The target is a ubiquitin-like domain-containing protein, or one domain of it: MKKIIITIVKKSRDESEEIRCDIEVPTEVRTDTLTKDIVQTLEGYCKKPMKADGGTGLYLCRREKALEPEKTFAENEVRNGDIILITEN

The starting binder is a nanobody of 119 residues: EVQLVESGGGVVQPGGSLRLSCAASGSGFTIDAMAWYRQAPGKQRELVALISRNGVKLSADSVKGRFTISRVNAKDTVYLQMNSLRPEDTALYYCYMRPRTRRGTYTYWGQGTLVTVSS

Predicted structure:
């Protein structure tokens, strides 16, 4: 299974805090599934509860585009070294 | 009732390797996250590495390139391959698992396995 390293970023609602870290992710899993896993991974890292809900998405900075949840990272053209923002409703 | 059974700790020289393992025993919850934490004397417990059900991995900067986490979902087992060990890696290593549960924040911790890196 092909894997890449990305920088995942989440800002607090008031933008006073930012979580930024590099994670290794598979490219052939659907984005909606990976989003849940990524949020769970960050929960362990930041020592704060985090939950993904139906409004949580991923934004690819290089392409200035939200990832389509039904597509894989490969299909969304995510590359090694990309910055991915976690977005919420 | 879920119990986490750790193994693989021991005493090793600097530059050596150890492989830790931890298996969940008990009735089958689906495990969403598996991880290893460590605590050295007088320090706070810290995350070493975490792996999600679908293979998302995160490692502490201090162990990147040296430690590799992996899991076997069918066995509810997590592993930590520790290479190029250093004296500062000496700590009690705890297995951690978070099951998929609609009641939220339930987590399981092992009793810990001791890793000592000394000449």
């Amino acid at each position: 299974m092909k894997k890449i390293i990305i920088t995942i970023v989440k800002k607090s609602r008031d933008e006073s805090e930012e979580i930024r870290c590099d994670i290794e992710v598979p490219t052939e899993v659907r984005t909606d599934t990976l989003t849940k896993d990524i949020v769970q991974t960050l929960e362990g890292y930041c020592k704060k509860p985090m939950k993904a809900d139906g409004g949580t998405g991923l934004y690819l900075c290089r392409r200035e585009k939200a990832l389509e949840p039904e597509k894989t990272f490969a299909e969304n053209e995510v590359r090694n070294g990309d910055i991915i923002l976690i977005t919420e409703n | 009732e879920v119990q986490l059974v750790e193994s693989g700790g021991g005493v090793v020289q600097p530059g050596g390797s150890l492989r830790l393992s931890c298996a969940a025993s008990g009735s089958g919850f689906t495990i969403d996250a598996m991880a290893w934490y460590r605590q050295a004397p007088g320090k706070q417990r810290e995350l070493v590495a975490l792996i999600s059900r679908n293979g998302v991995k995160l490692s502490a900067d201090s162990v990147k390139g040296r430690f590799t986490i992996s899991r076997v979902n069918a066995k509810d087992t997590v592993y930590l391959q520790m290479n190029s060990l250093r004296p500062e890696d000496t700590a009690l290593y705890y297995c951690y698992m978070r099951p998929r549960t609609r009641r939220g924040t339930y987590t399981y911790w092992g009793q810990g396995t001791l890793v000592t890196v000394s000449s």

The site spans a target strand carrying Ile23, Glu24 and Val25 and a helical stretch from Thr33 to Tyr45. The binder's second variable loop, CDR2, reaches both. Its Ser52 and Asn54 hydrogen-bond to target Asp37, its Lys57 pairs with target Glu24, and its Val56 and Leu58 cover a largely nonpolar patch. From CDR3, binder Arg98 forms a salt bridge with target Glu43.

Residues are numbered sequentially along each chain, without an antibody scheme. All structures, gains, losses and ties here are computed rather than measured. Each trial mutates the template, meaning the best design so far.

Trial 1. With R53W, does the binder become less sticky toward the target?

Result: No, it is predicted to be about equally sticky. Binder Arg53 only grazes target Asp37, and tryptophan finds no lasting contact, so little seems to be lost or gained. The template stays.

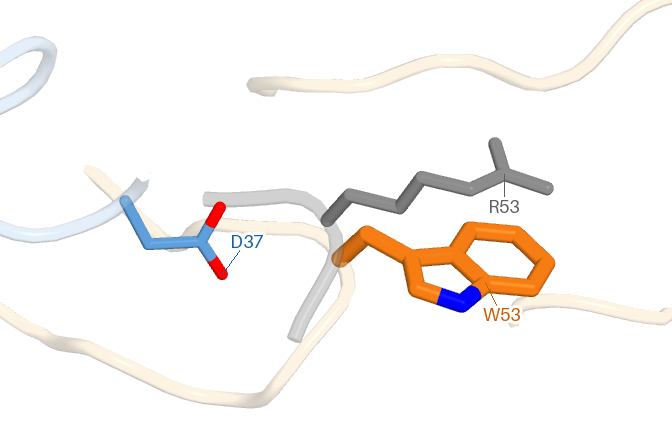
R53W near target Asp37, with the old side chain gray, the new one orange and target residues blue. Throughout, dashed lines are the polar contacts of just the one model drawn; a bond that most other predictions lack is treated as absent in the text.

Trial 2. Is K57I likely to be harmful to binding?

Result: No, a large benefit is predicted, and the variant becomes the template. Binder Lys57 forms a salt bridge with target Glu24 but lies near the positive target Lys3. Isoleucine gives up the bridge while keeping the packing and backbone hydrogen bond with Glu24, and the backbone of binder Gly55 now bonds to Lys3. Relief of charge repulsion may contribute.

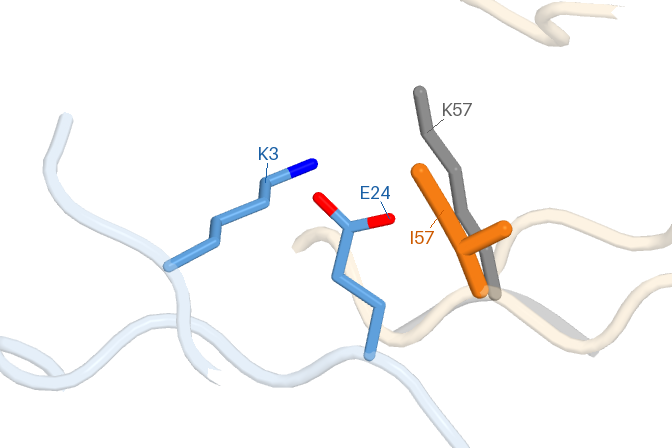
K57I with target Lys3 and Glu24.

Trial 3. In which direction does R53S shift affinity for the target?

Result: Downward; predicted affinity drops sharply, so Arg53 stays. Serine, like arginine, only brushes target Asp37, which leaves the loss unexplained by direct contact. Binder Asp32 now sits close to Asp37, however, suggesting repulsion between the two acids.

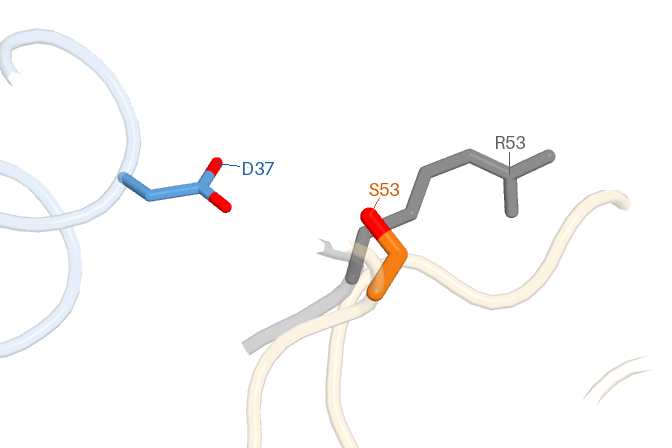
R53S beside target Asp37.

Trial 4. How does the S52A variant compare with the template?

Result: It is predicted to underperform by far and is set aside. Alanine still rests against target Asp37 but lacks the hydroxyl that hydrogen-bonds to it. That loss probably matters, and binder Asp32 again approaches the same target acid.

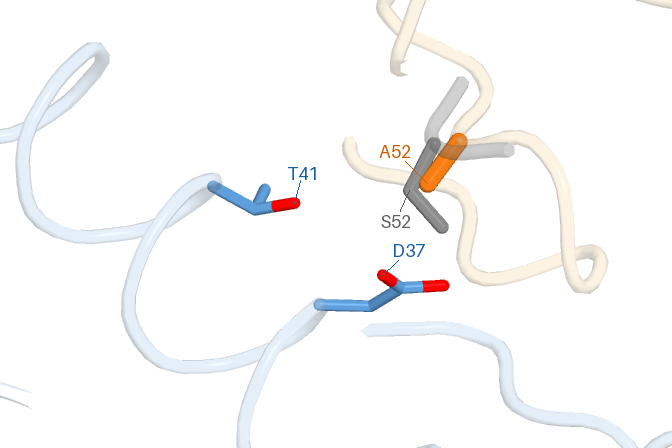
S52A with target Asp37 and Thr41.

Trial 5. Do N54H and R98Y together hurt binding?

Result: No, modelled binding is essentially unchanged, and neither is adopted. Binder His54 preserves the hydrogen bonds to target Asp37 and adds packing against Thr33, while binder Tyr98 loses arginine's contact with target Gln40. A gain and a loss may cancel, or both may be negligible.

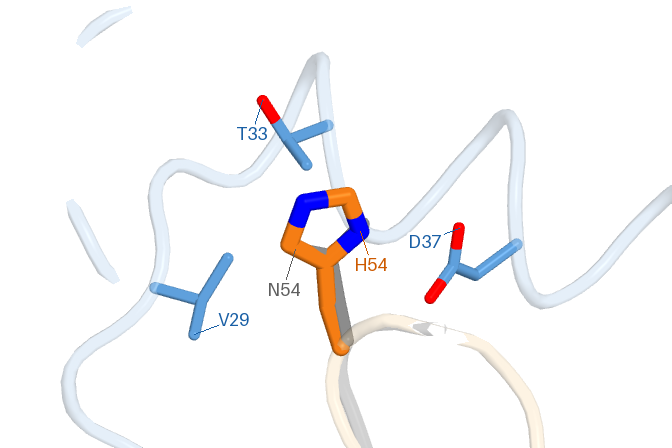
N54H with target Val29, Thr33 and Asp37.

Trial 6. With S52R and G55L, does the binder become less sticky?

Result: Yes, it is predicted to be far less sticky, and the template stands. In the template, binder Ser52 bonds to target Asp37 and the binder's Gly55 backbone to target Lys3. The variant cannot be placed reliably, so crowding by the two larger side chains is only a guess.

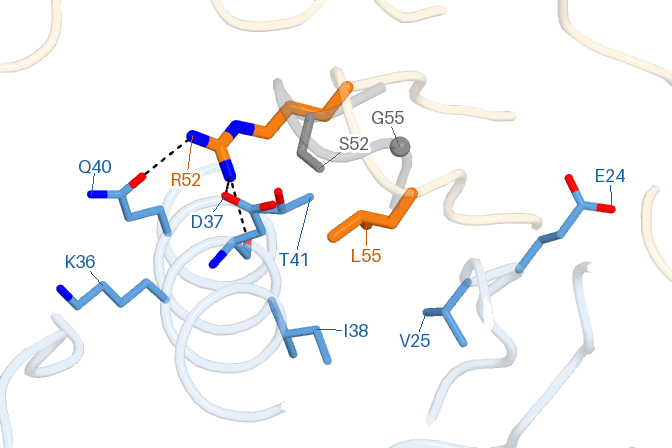
S52R and G55L amid target residues including Glu24, Val25, Asp37 and Thr41.

Trial 7. Is T30I with N54H likely to be harmful to binding?

Result: No, the pair is predicted to be beneficial, and both enter the template. Binder position 30, in CDR1, makes no persistent target contact before or after. His54 again keeps the bonds to target Asp37 and reaches Thr33. Its ring offers a plausible explanation, but neither mutation is tested alone.

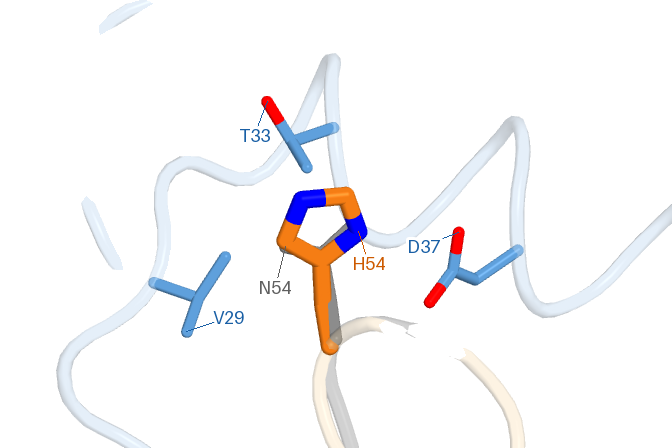
N54H beside target Val29, Thr33 and Asp37.

Trial 8. Which way does I57L shift affinity?

Result: Downward; computed affinity falls, so Ile57 stays. Both isomers lie against target Glu24 and share a backbone hydrogen bond with it, so the contacts do not explain the difference. Isoleucine's branching near the backbone may better suit an extended chain.

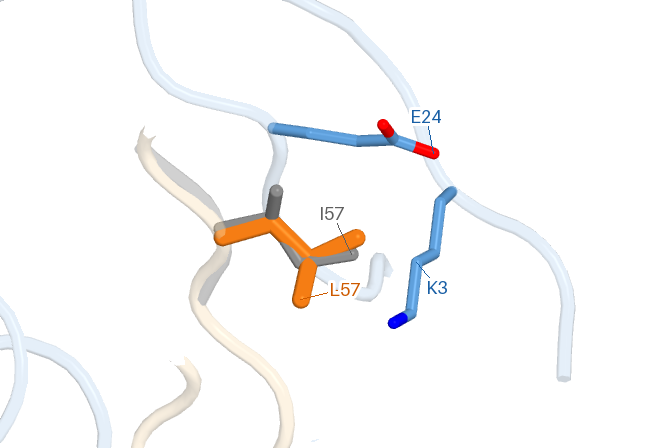
I57L with target Lys3 and Glu24.

Trial 9. How does V56K with I57R fare against the template?

Result: It is predicted to fall far short and is dropped. Binder Val56 nestles among target Ile23, Val25, Asp37 and Ile38, while binder Ile57 pairs with target Glu24. No dependable arrangement emerges for the variant. Burying lysine in a nonpolar patch and returning positive charge near target Lys3 could both be costly.

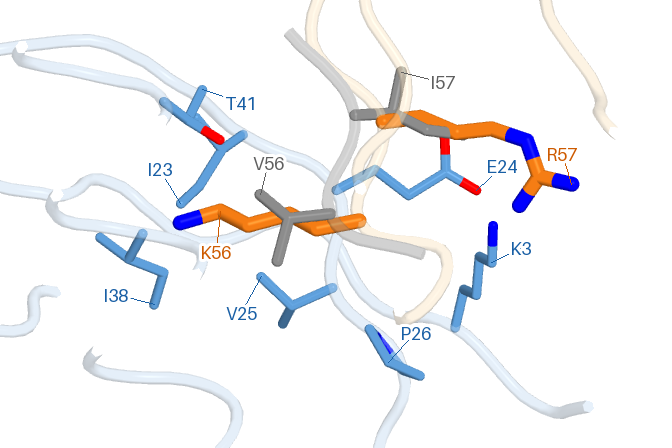
V56K and I57R laid onto the template's pose, near target Lys3, Ile23, Glu24, Val25 and Ile38.

Trial 10. Does R98P hurt binding?

Result: Yes, it hurts predicted binding, and Arg98 remains. In this template the arginine only skims target Gln40. Proline touches target Gly44, and binder Val56 gains target Thr41, so lost contacts hardly account for the decline. Proline may constrain CDR3, or the positive charge may be missed.

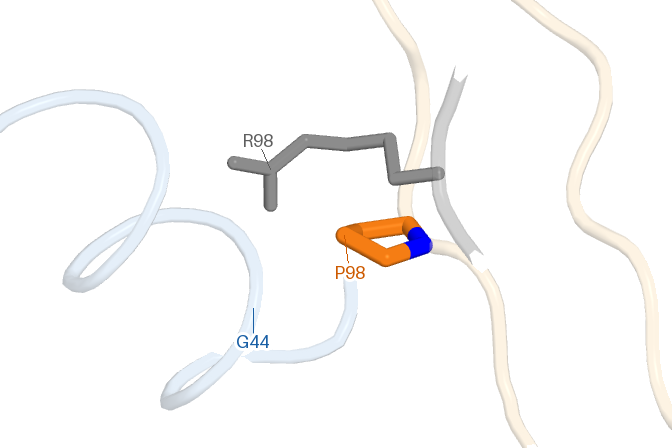
R98P near target Gly44, with the old binder laid onto the new pose.

Trial 11. With S52R alone, does the binder become less sticky?

Result: Yes, much less sticky by prediction, so Ser52 stays. Arginine replaces serine's hydrogen bond to target Asp37 with one to that residue's backbone, and also reaches Gln40 and Thr41. Meanwhile binder Val56 loses target Ile23 and Ile38, and binder Asp32 nears Asp37. The long side chain appears to make its contacts at the expense of neighbouring packing.

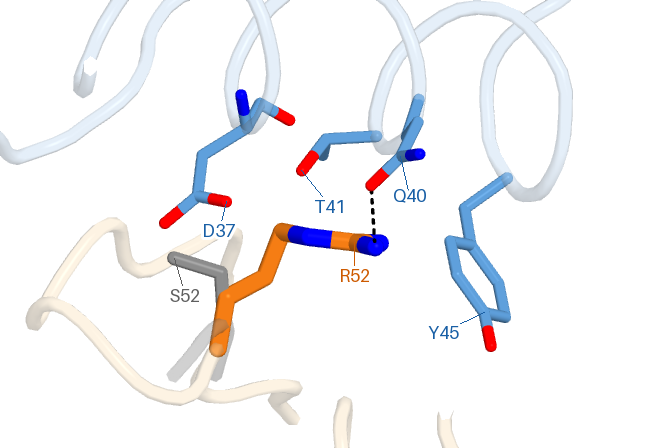
S52R with target Asp37, Gln40, Thr41 and Tyr45.

Trial 12. Is I57H likely to be harmful to binding?

Result: Yes, it is predicted to be very harmful and is not kept. Histidine retains the backbone pairing with target Glu24 and adds hydrogen bonds to Glu24 and Lys3, but binder Gly55 loses its bond to Lys3. The new polar contacts may not repay that loss and the cost of shedding water.

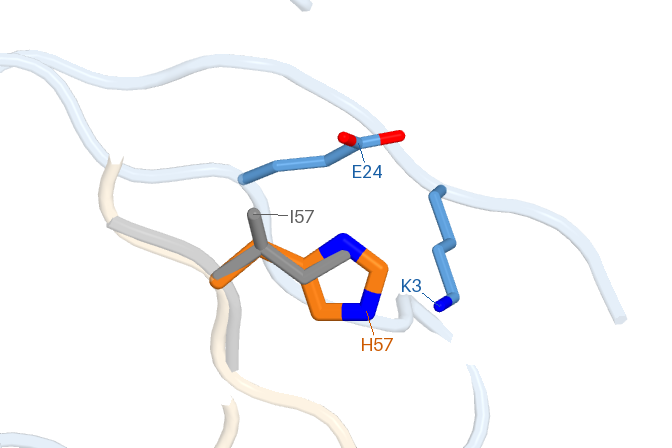
I57H with target Lys3 and Glu24.

Trial 13. In which direction does S52Y move affinity?

Result: Downward; expected affinity drops steeply, and the template holds. Tyrosine bonds to the backbone of target Gln40 and Thr41 but forfeits the hydrogen bond to Asp37, while binder Val56 loses target Ile38. As with arginine, extra bulk seems to disturb the fit.

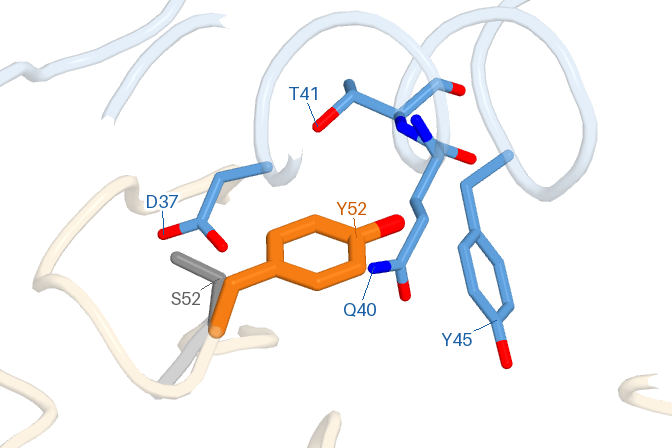
S52Y with target Asp37, Gln40, Thr41 and Tyr45.

Trial 14. How does A33I with G55E compare with the template?

Result: It is predicted to outperform the template and replaces it. In CDR1, binder Ile33 meets target Gln40, where alanine has no stable contact. Binder Glu55 trades glycine's backbone bond to target Lys3 for a salt bridge. Binder Tyr37, Leu50 and Val56 also gain target Lys47, Gly44 and Thr41, respectively. Charge pairing and broader packing may both help, though their shares cannot be separated.

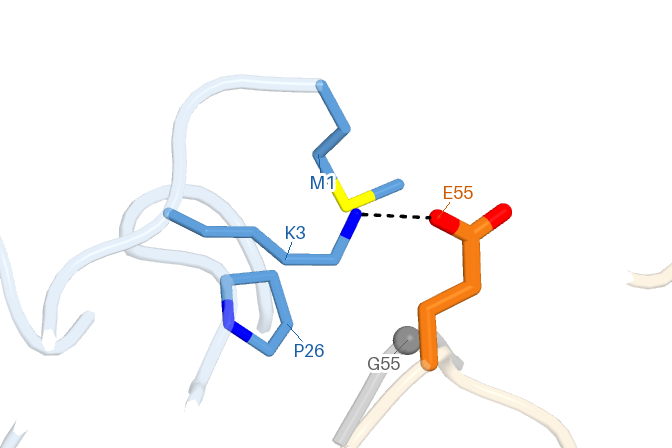
G55E with target Met1, Lys3 and Pro26.

Trial 15. Does D32L hurt binding?

Result: No, computed binding is about the same, and Asp32 stays. Leucine at this CDR1 position keeps aspartate's packing against target Gln40 but loses the hydrogen bond, which suggests that the bond is dispensable.

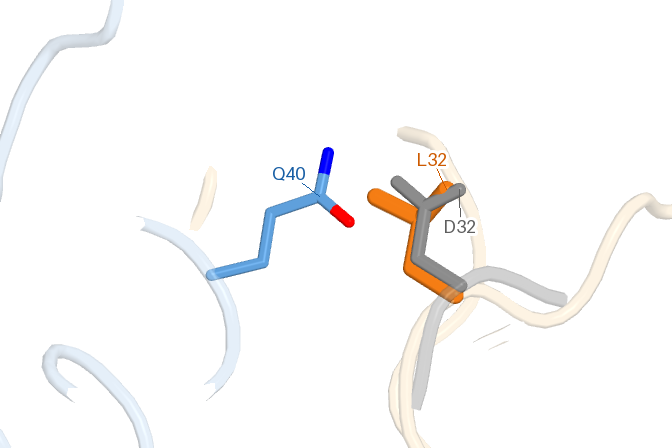
D32L beside target Gln40.

Trial 16. With S52D and I57F, does the binder become less sticky?

Result: Yes, predicted stickiness falls greatly, and neither is kept. The variant's placement is too uncertain to show what becomes of the bonds from binder Ser52 to target Asp37 and from binder Ile57 to target Glu24. An acid facing Asp37 would probably be repelled, though phenylalanine may share the blame.

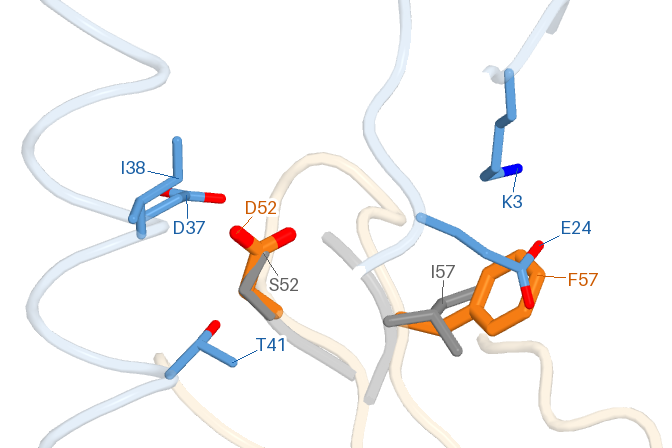
S52D and I57F laid onto the template's pose, near target Lys3, Glu24, Asp37, Ile38 and Thr41.

Trial 17. Which way do S52E and E55V together shift affinity?

Result: Downward, by a large predicted margin, so the template stays. Binder Glu52 bonds to target Gln40 and Thr41 but puts negative charge beside Asp37 in place of serine's hydrogen bond. Binder Val55 touches target Met1 and gives up the salt bridge with Lys3. Some packing elsewhere also disappears, and either mutation could be responsible.

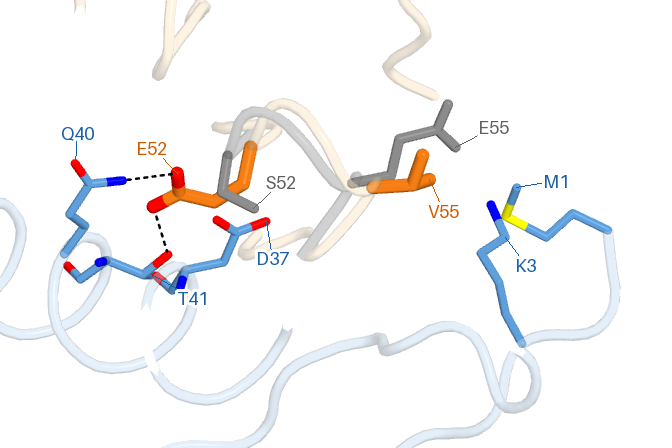
S52E and E55V with target Met1, Lys3, Asp37, Gln40 and Thr41.

Trial 18. How does I57W with R98K fare against the template?

Result: It is predicted to roughly match the template, which is retained. Binder Trp57 loses isoleucine's contact with target Lys3, but keeps the backbone pairing with Glu24 and adds a hydrogen bond to it. Binder Lys98 preserves the salt bridge to target Glu43 without arginine's bond to the Gln40 backbone. Both seem tolerated, unless their effects offset.

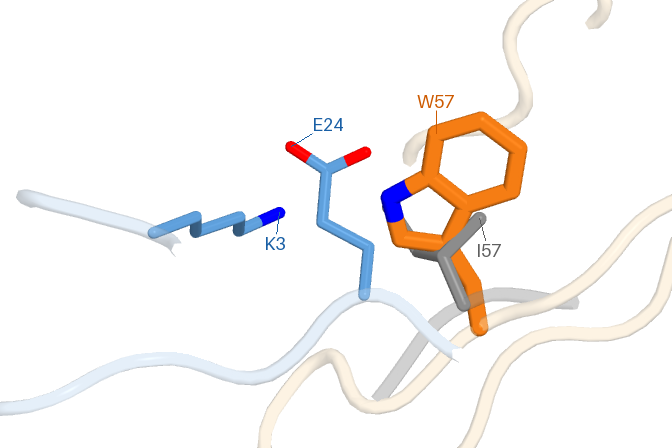
I57W with target Lys3 and Glu24.

Trial 19. Does T105N hurt binding?

Result: No, predicted binding is essentially unchanged, and Thr105 stays. This CDR3 threonine only grazes target Glu43, and asparagine makes no sustained contact, so the position appears peripheral.

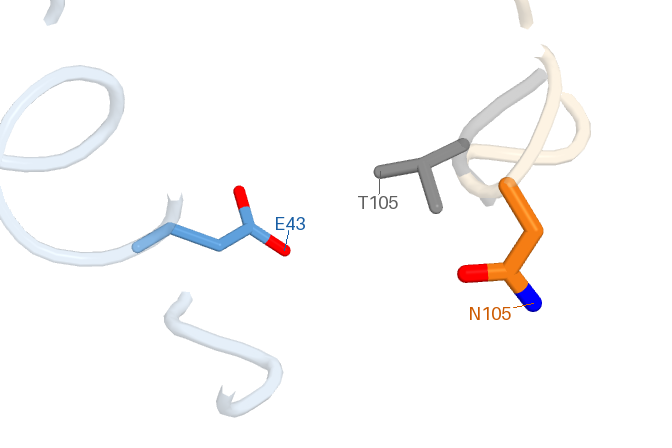
T105N near target Glu43.

The best design overall comes from trial 14 and carries T30I, A33I, N54H, G55E and K57I. It has a confidently modelled interface and is predicted to bind far better than the start.

Its sequence is: EVQLVESGGGVVQPGGSLRLSCAASGSGFIIDIMAWYRQAPGKQRELVALISRHEVILSADSVKGRFTISRVNAKDTVYLQMNSLRPEDTALYYCYMRPRTRRGTYTYWGQGTLVTVSS

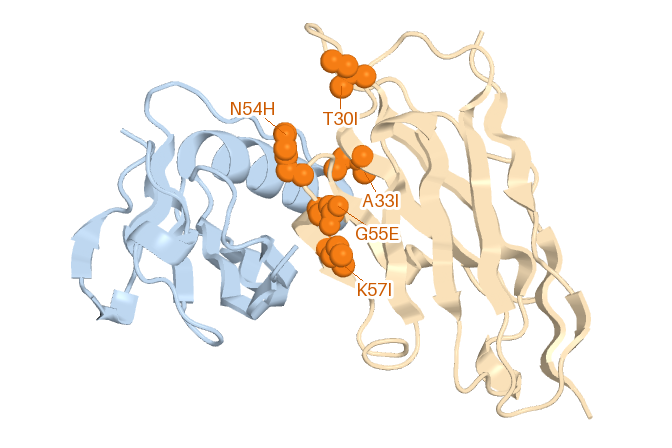
The final complex, with the target pale blue, the binder pale orange and side chains that differ from the start as orange spheres.

The predictions favor a binder whose CDR2 carries the interface. Facing target Asp37, they favor a small hydrogen-bond donor at binder position 52: every variant that replaces this serine fares far worse. Histidine at 54 also bonds to that acid while reaching target Thr33. Nonpolar Val56 and Leu58 on the binder cover the patch around target Ile23 and Thr41.

Along the target strand, isoleucine is the best-supported choice at binder position 57, whose backbone pairs with target Glu24, although tryptophan is tolerated in one double mutant. Binder Glu55 complements target Lys3, binder Ile33 rests against target Gln40, and a positive residue at binder position 98 suits target Glu43. The support for Ile33, His54 and Glu55 comes only from paired mutations.

On the binder, the predictions argue against bulk or negative charge at 52, serine at 53, lysine, histidine or leucine at 57, proline at 98 and, less certainly, charge at 56. They also disfavor changes that bring binder Asp32 near target Asp37, or that add polar contacts while loosening the packing of binder Val56.